User: The target is nucleoside 2-deoxyribosyltransferase from Actinomycetota, and the binder is a 93-residue minibinder.

Target sequence: MRIYVAGPLADVEGVRRVQAEVVAAGHELTLDWSRGPDSQLSDYDSAPEASARIARDDLDAVLTADAVIVVASEHPGRGMFVELGAALASATGGGRVRHVVVAGPIRHESVFYFHPAVTRVAHVGEWLATVA

Starting binder: SLEQARKVAAYIEELDALQNTRKIILDKLFKQGDVEKANIARKNMNEYLEKIKEDVRNAGLTDKQIEQVFKRIDEIEEFIAKDKEEFIKAFGN

Folding the sequences together gives this model.
Amino acid sequence: MRIYVAGPLADVEGVRRVQAEVVAAGHELTLDWSRGPDSQLSDYDSAPEASARIARDDLDAVLTADAVIVVASEHPGRGMFVELGAALASATGGGRVRHVVVAGPIRHESVFYFHPAVTRVAHVGEWLATVA
Amino acid sequence: SLEQARKVAAYIEELDALQNTRKIILDKLFKQGDVEKANIARKNMNEYLEKIKEDVRNAGLTDKQIEQVFKRIDEIEEFIAKDKEEFIKAFGN
């Protein structure tokens, strides 16, 4: 499958560990957003064209995925909730996304974690085993 | 520095996650005799490792730290190559 891994910037390491598991399970990433020419950008208002490229590329990577995995963290990522919403809209609106997965402990409340299209797992390996 | 050491540890953890998962999937594909999926999985893992190499080179690490991470990458690449040889011996490709 083609898979996008969303998560907070505060936990890029957790996102990368999940990406490694996804690839090793025989899937491919639609984008490693943490490893691109614009991945070091932290002041979006000062670089509007780079910010627009990131937003376009990340959302296109979500919408071209077969599955979207959201890495749950102690810190909420504002961008990851936009990506979760896009994945849910695709999955429920006849789009390409077939699986929306939230992996890890949920520390911040969102009603969207309870959406019927969400599969919640403690570890991404649990979900990967079901689709292998 | 402490930040550099954290980056090395993070790369090693990512590589360990890759290796632990690949042992399960390649063993499963071998038992199934699924040569085509095994070739795709090895290709995808090798491509991902190349992206990590590029990231490591640009991470602001010392030469010794880069070598430490590359040693771990080389071990994984060697395992992937041995797995490919086992498929060729068993299935002819």
């Amino acid at each position: 499958m083609r898979i996008y891994v969303a998560g907070p910037l505060a936990d890029v390491e957790g996102v990368r560990r999940v990406q490694a598991e996804v690839v090793a399970a025989g899937h491919e990433l639609t984008l490693d957003w943490s490893r691109g020419p614009d991945s070091q950008l932290s002041d979006y208002d000062s670089a509007p064209e780079a910010s627009a490229r990131i937003a376009r590329d990340d959302l296109d990577a979500v919408l071209t995925a077969d599955a979207v995995i959201v890495v749950a963290s102690e810190h909420p990522g504002r961008g990851m909730f936009v990506e979760l919403g896009a994945a849910l809209a695709s999955a429920t609106g006849g789009g390409r996304v077939r699986h929306v997965v939230v992996a890890g402990p949920i520390r911040h409340e969102s009603v969207f974690y309870f959406h019927p299209a969400v599969t919640r797992v403690a570890h991404v390996g649990e979900w990967l085993a079901t689709v292998a | 520095s402490l930040e550099q050491a954290r980056k090395v540890a993070a790369y090693i953890e990512e590589l360990d996650a890759l290796q632990n998962t690949r042992k399960i999937i390649l063993d499963k594909l071998f038992k199934q005799g699924d040569v085509e999926k095994a070739n795709i999985a090895r290709k995808n893992m090798n491509e991902y490792l190349e992206k990590i190499k590029e990231d490591v080179r640009n991470a602001g690490l010392t030469d010794k730290q880069i070598e430490q991470v590359f040693k771990r990458i080389d071990e994984i690449e060697e395992f992937i190559a041995k797995d490919k040889e086992e498929f060729i011996k068993a299935f002819g490709n």

Where does the binder sit?

Reply: Its first two helices lie against a target helix and the loop that follows. Target A20, V23, A24 and A25 form a nonpolar patch, bordered by charged residues including target E13, R16, R17 and R35. All structures and outcomes here are computed, not measured. Each mutant is compared with the parent, the best design so far.

User: Binder N44, on helix 2, only grazes target V23, G26, H27 and E28. What does N44K do?

Reply: The modelled interface deteriorates. The lysine forms a salt bridge with target E28, but binder L18 loses its packing against target A20, which may outweigh the new charge pair.

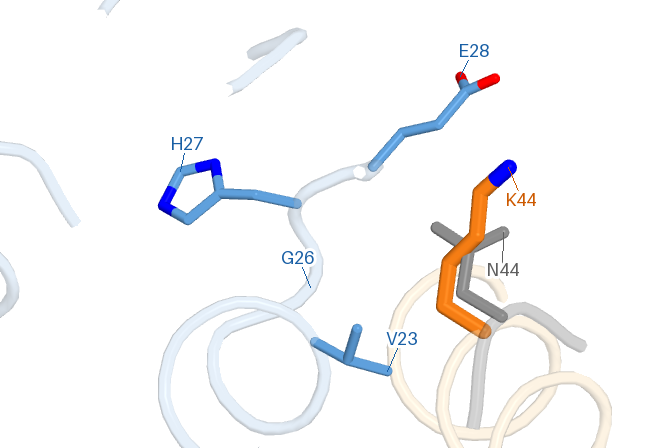
N44K beside target V23, G26, H27 and E28, with the old side chain gray, the new one orange and target residues blue. Dashes in these pictures mark polar contacts in a single prediction; the text counts only contacts that most of the models share.

User: On helix 1, binder L18 rests against target A20, V23 and A24, while binder R22 brushes target A24. What about L18M+R22L?

Reply: The calculation strongly disfavors it. The binder has no reliable placement, so there are no contacts to show which mutation is responsible.

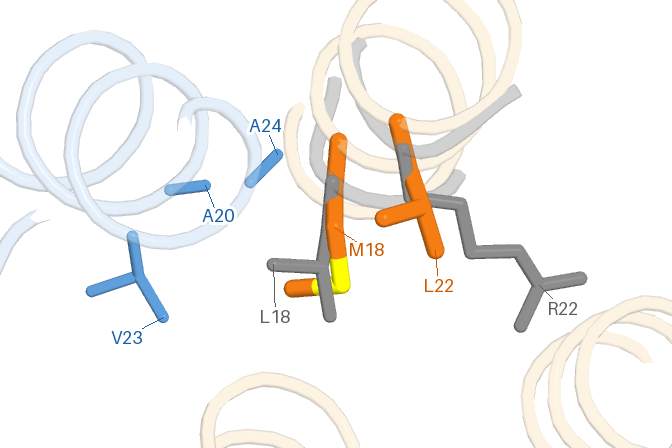
L18M+R22L with target A20, V23 and A24.

User: Binder A17 lies against target R17. Binder Y48 contacts target Q19, A20, V23 and L29 and hydrogen-bonds to target R35. How does A17N+Y48I fare?

Reply: The modelled interface deteriorates sharply, leaving the docking uncertain. Isoleucine lacks tyrosine's reach and hydroxyl, a plausible cause, though the polar asparagine may contribute.

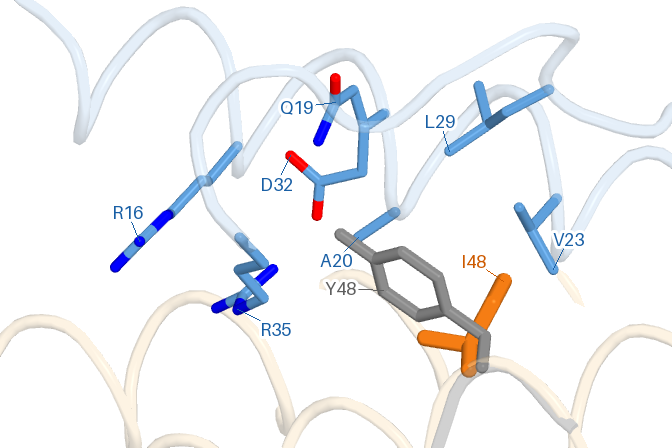
Y48I overlaid on the parent's pose, with target R16, Q19, A20, V23, L29, D32 and R35.

User: And A17F alone, enlarging that helix 1 alanine beside target R17?

Reply: It is heavily disfavored, and no dependable complex emerges. The helices probably approach too closely here to admit a ring.

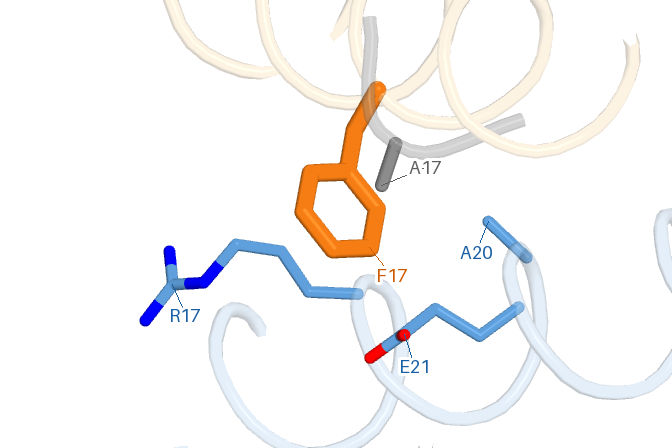
A17F with target R17, A20 and E21.

User: Binder E14, on helix 1, leans on target R16 and forms a salt bridge with target R35. What if it changes along with R22, at the edge of target A24, in E14W+R22Y?

Reply: A large deterioration follows, with no trustworthy pose. Replacing an acid between two arginines with a bulky neutral ring is likely costly, although the tyrosine's effect cannot be separated.

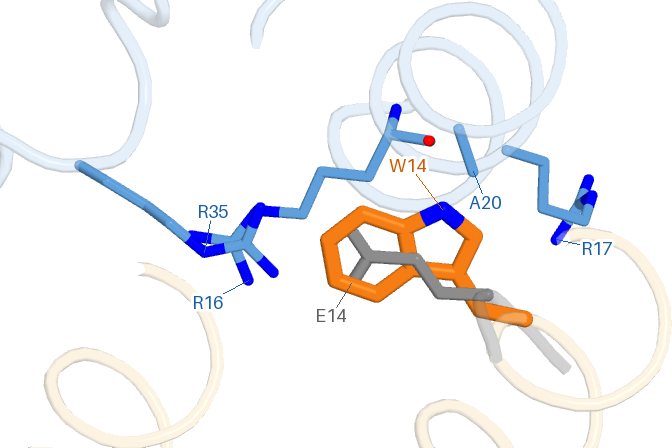
E14W overlaid on the parent's pose, with target R16, R17, A20 and R35.

User: Y48F removes only the hydroxyl that bonds to target R35. Does that matter?

Reply: Yes, the modelled interface deteriorates greatly. Phenylalanine still contacts target Q19, A20, V23 and L29, but the hydrogen bond is gone. Since the packing survives, that bond appears to be a major part of the tyrosine's contribution.

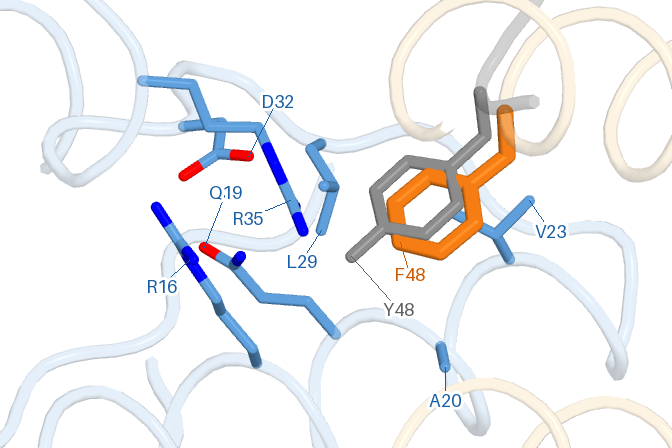
Y48F with target R16, Q19, A20, V23, L29, D32 and R35.

User: Binder R6 forms a salt bridge with target E13. Binder D55, on helix 2, pairs with both target R16 and R35. What comes of R6A+D55N?

Reply: It is disfavored by the calculation. The alanine makes no lasting contact, while the asparagine rests against target R35 and hydrogen-bonds to it. The lost salt bridges probably explain the decline, but their shares are unknown.

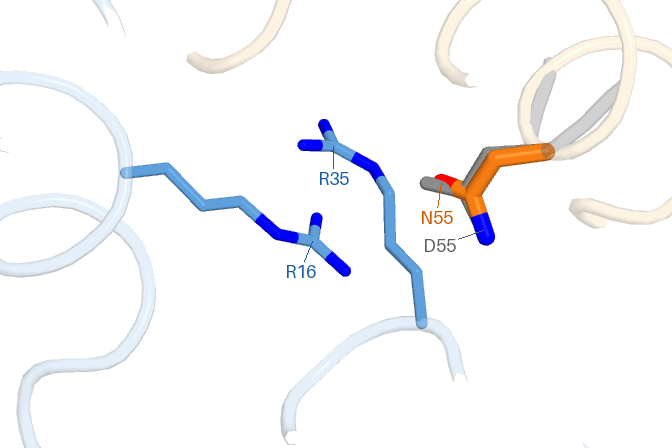
D55N with target R16 and R35.

User: Binder E14 and Y48 both engage target R35, by a salt bridge and a hydrogen bond respectively. What happens with E14K+Y48F?

Reply: The modelled interface deteriorates severely, and the binder's position becomes uncertain. Y48F is already damaging alone, and a lysine facing target R16 and R35 may add repulsion.

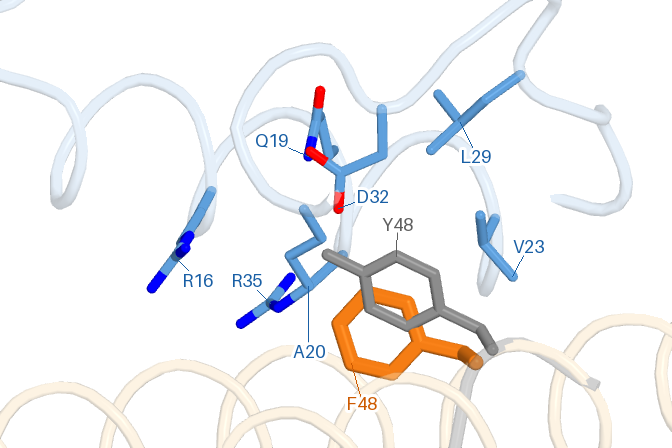
Y48F overlaid on the parent's pose, with target R16, Q19, A20, V23, L29, D32 and R35.

User: What about Y48W, a larger ring where the tyrosine spans the nonpolar patch and target R35?

Reply: The calculation disfavors it by a wide margin and finds no convincing pose. Tryptophan has a different shape and carries its polar group elsewhere, so it probably cannot combine the packing with the hydrogen bond.

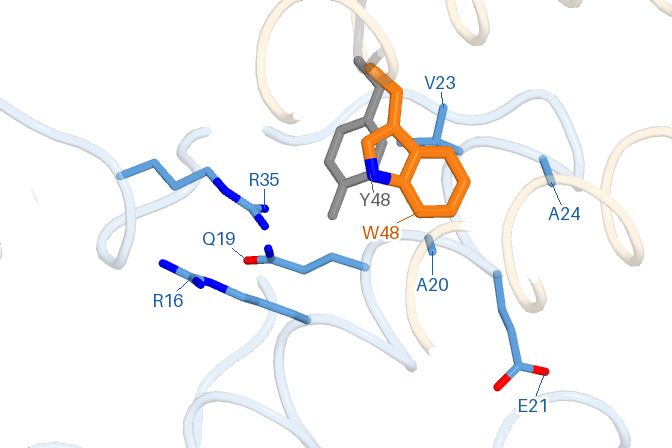
Y48W overlaid on the parent's pose, with target R16, Q19, A20, E21, V23, A24 and R35.

User: Binder L18 covers target A20, V23 and A24, and binder K51, on helix 2, just reaches target R35. How does L18F+K51W do?

Reply: It is strongly disfavored, with no reliable docking. A rigid ring at binder position 18 may crowd the patch, though the tryptophan could also be responsible.

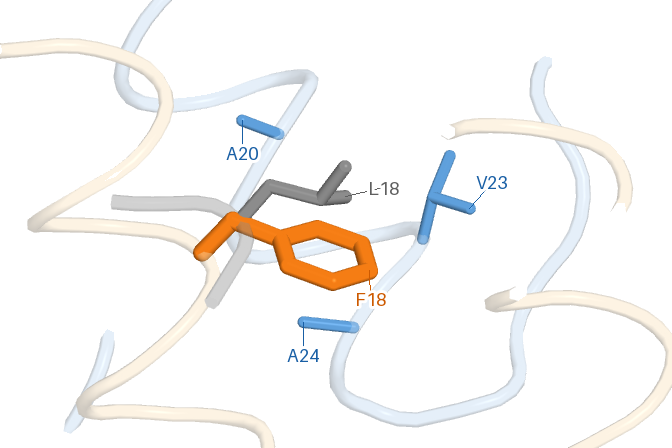
L18F with target A20, V23 and A24.

User: And L18M by itself, changing the leucine over those same three target residues?

Reply: The modelled interface improves, and this mutant becomes the parent. Methionine touches target A20, V23 and A24 only lightly, so the contacts do not explain the gain; its flexibility may let neighbors settle. The result suggests that R22L, alone or in combination, is the trouble in L18M+R22L.

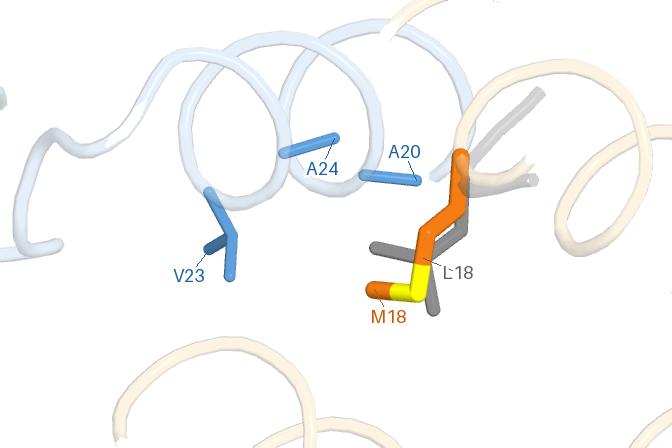
L18M with target A20, V23 and A24.

User: In this parent, binder E13 forms a salt bridge with target R17, and binder N44 hydrogen-bonds to the backbone of target H27. What does E13R+N44K give?

Reply: The calculation disfavors the pair. Binder R13 pairs with target E13, binder K44 pairs with target E28, and binder T21 gains a hydrogen bond to target E21. However, the new arginine sits close to target R17. That repulsion, with the loss of the old bridge and backbone bond, may outweigh the additions.

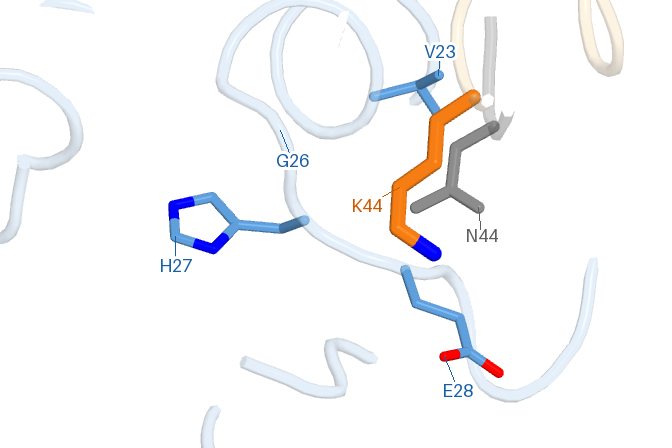
N44K with target V23, G26, H27 and E28.

User: Binder R22 skims target A24, and binder D27, also on helix 1, has no consistent target contact. What about R22G+D27E?

Reply: This mutant is favored, and both mutations join L18M in the parent. The glycine still only skims target A24, and the glutamate finds no steady partner. Elsewhere, binder T21 gains a hydrogen bond to target E21 while losing its packing against target A25, and binder N44 adds a bond to the backbone of target G26. A small shift in seating may be the reason, with neither mutation separately creditable.

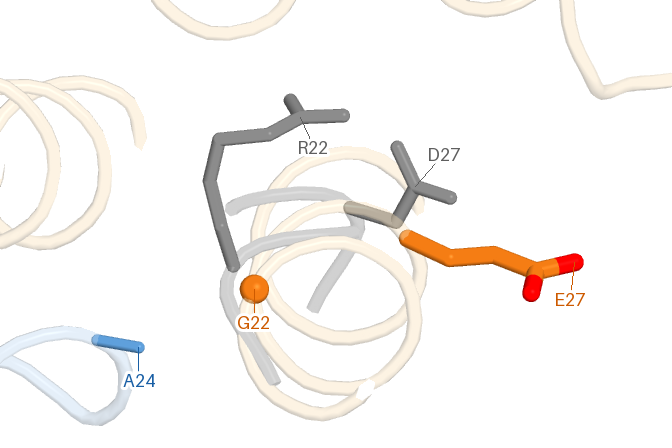
R22G+D27E with target A24.

User: Binder E14 contacts target R16 and R35, while binder A41, on helix 2, lightly meets target V23 through G26. How does E14D+A41V turn out?

Reply: The modelled interface deteriorates drastically, and no pose is dependable. Aspartate keeps the charge but may fall short of target R35, or valine may overfill a tight space.

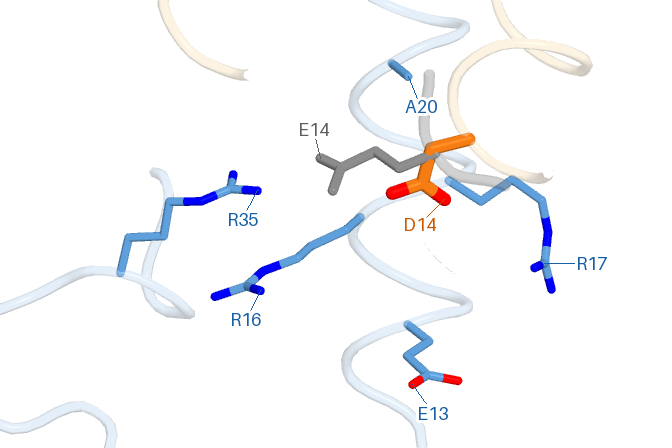
E14D with target E13, R16, R17, A20 and R35.

User: Binder M18 has only glancing contact with target A20, V23 and A24. What does M18W do?

Reply: It is heavily disfavored, and the binder cannot be placed with confidence. Leucine and methionine are accommodated here while both ring-bearing mutants fare badly, which suggests limited room.

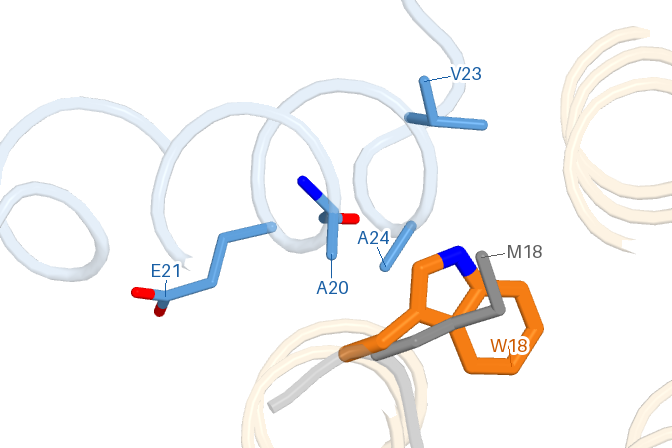
M18W with target A20, E21, V23 and A24.

User: Binder M45, on helix 2, sits against target V23 and A24, and binder D55 pairs with target R16 and R35. What about M45Y+D55Q?

Reply: The result is a steep deterioration, without a credible pose. Tyrosine may be too large for the patch, and glutamine removes a charge suited to the arginines. Either could account for it.

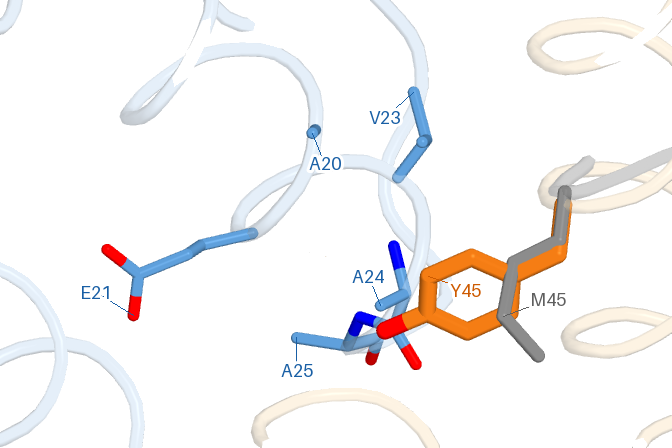
M45Y overlaid on the parent's pose, with target A20, E21, V23, A24 and A25.

User: Binder N44 bonds to the backbone of target G26 and H27, and binder K51 grazes target R35. How does N44D+K51W compare?

Reply: The calculation strongly disfavors it. Tryptophan settles against target R35, but aspartate loses the backbone bonds, perhaps because it cannot donate hydrogen bonds as asparagine does. The packing also shifts: binder A17 moves from target R17 to target E21, binder M18 closes on target A20, and binder Y48 leaves target Q19 and L29. Either mutation could drive this rearrangement.

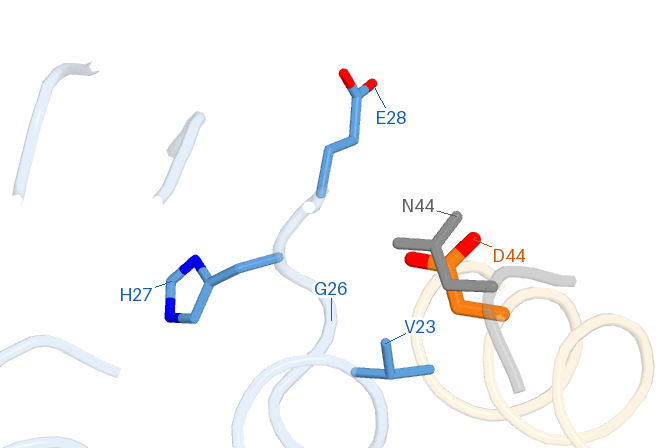
N44D with target V23, G26, H27 and E28.

User: And N44K+K51Y, replacing the same backbone-bonded asparagine and the lysine near target R35?

Reply: The modelled interface improves, and both mutations are kept. Binder K44 lies against target G26 and forms a salt bridge with target E28. Binder Y51 contacts target D32 and R35 and hydrogen-bonds to that aspartate. These gains seem to outweigh binder Y48 losing target Q19 and L29, and binder D55 losing its bridge to target R16. N44K alone is disfavored in the starting design, which hints that the tyrosine matters, but the parent has changed too.

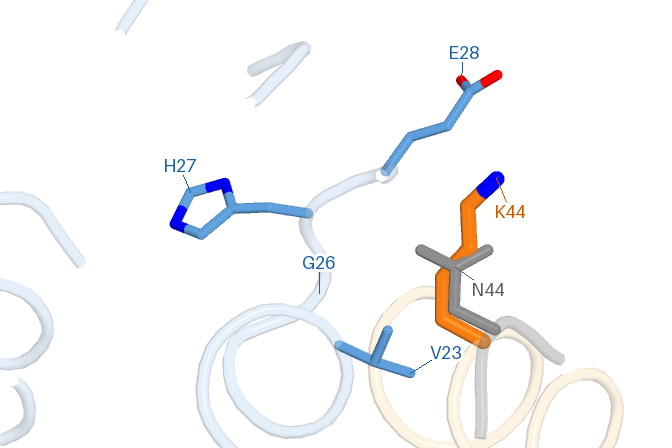
N44K with target V23, G26, H27 and E28.

User: Which design is best overall?

Reply: The one carrying L18M+R22G+D27E+N44K+K51Y. The calculation favors it greatly over the start, and its interface is confidently predicted.

Final binder: SLEQARKVAAYIEELDAMQNTGKIILEKLFKQGDVEKANIARKKMNEYLEYIKEDVRNAGLTDKQIEQVFKRIDEIEEFIAKDKEEFIKAFGN

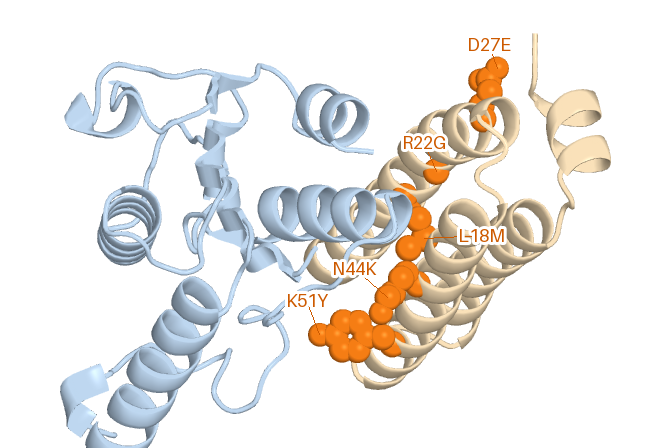
The whole final complex, with the target pale blue, the binder pale orange and side chains that differ from the start as orange spheres.

User: What does this target want from a binder?

Reply: The predictions favor surrounding target R35 with acids and tyrosines: binder E14 and D55 for salt bridges, Y48 for packing and a hydrogen bond, and Y51 to reach target D32 as well. The evidence is clearest at binder position 48, where neither phenylalanine nor tryptophan substitutes.

Along the target helix, they favor small or aliphatic side chains, with binder A17, M18, I25 and M45, plus binder T21 bonding to target E21. At the edges, binder E13 complements target R17, and binder K44 complements target E28, though that lysine is favored only alongside K51Y.

They argue against aromatic rings at binder positions 17 and 18, and against losing the hydroxyl of binder Y48. Less certainly, since the mutations come in pairs, they also discourage shortening or removing the acids around target R35, enlarging binder A41 or M45, and placing a positive charge beside target R17.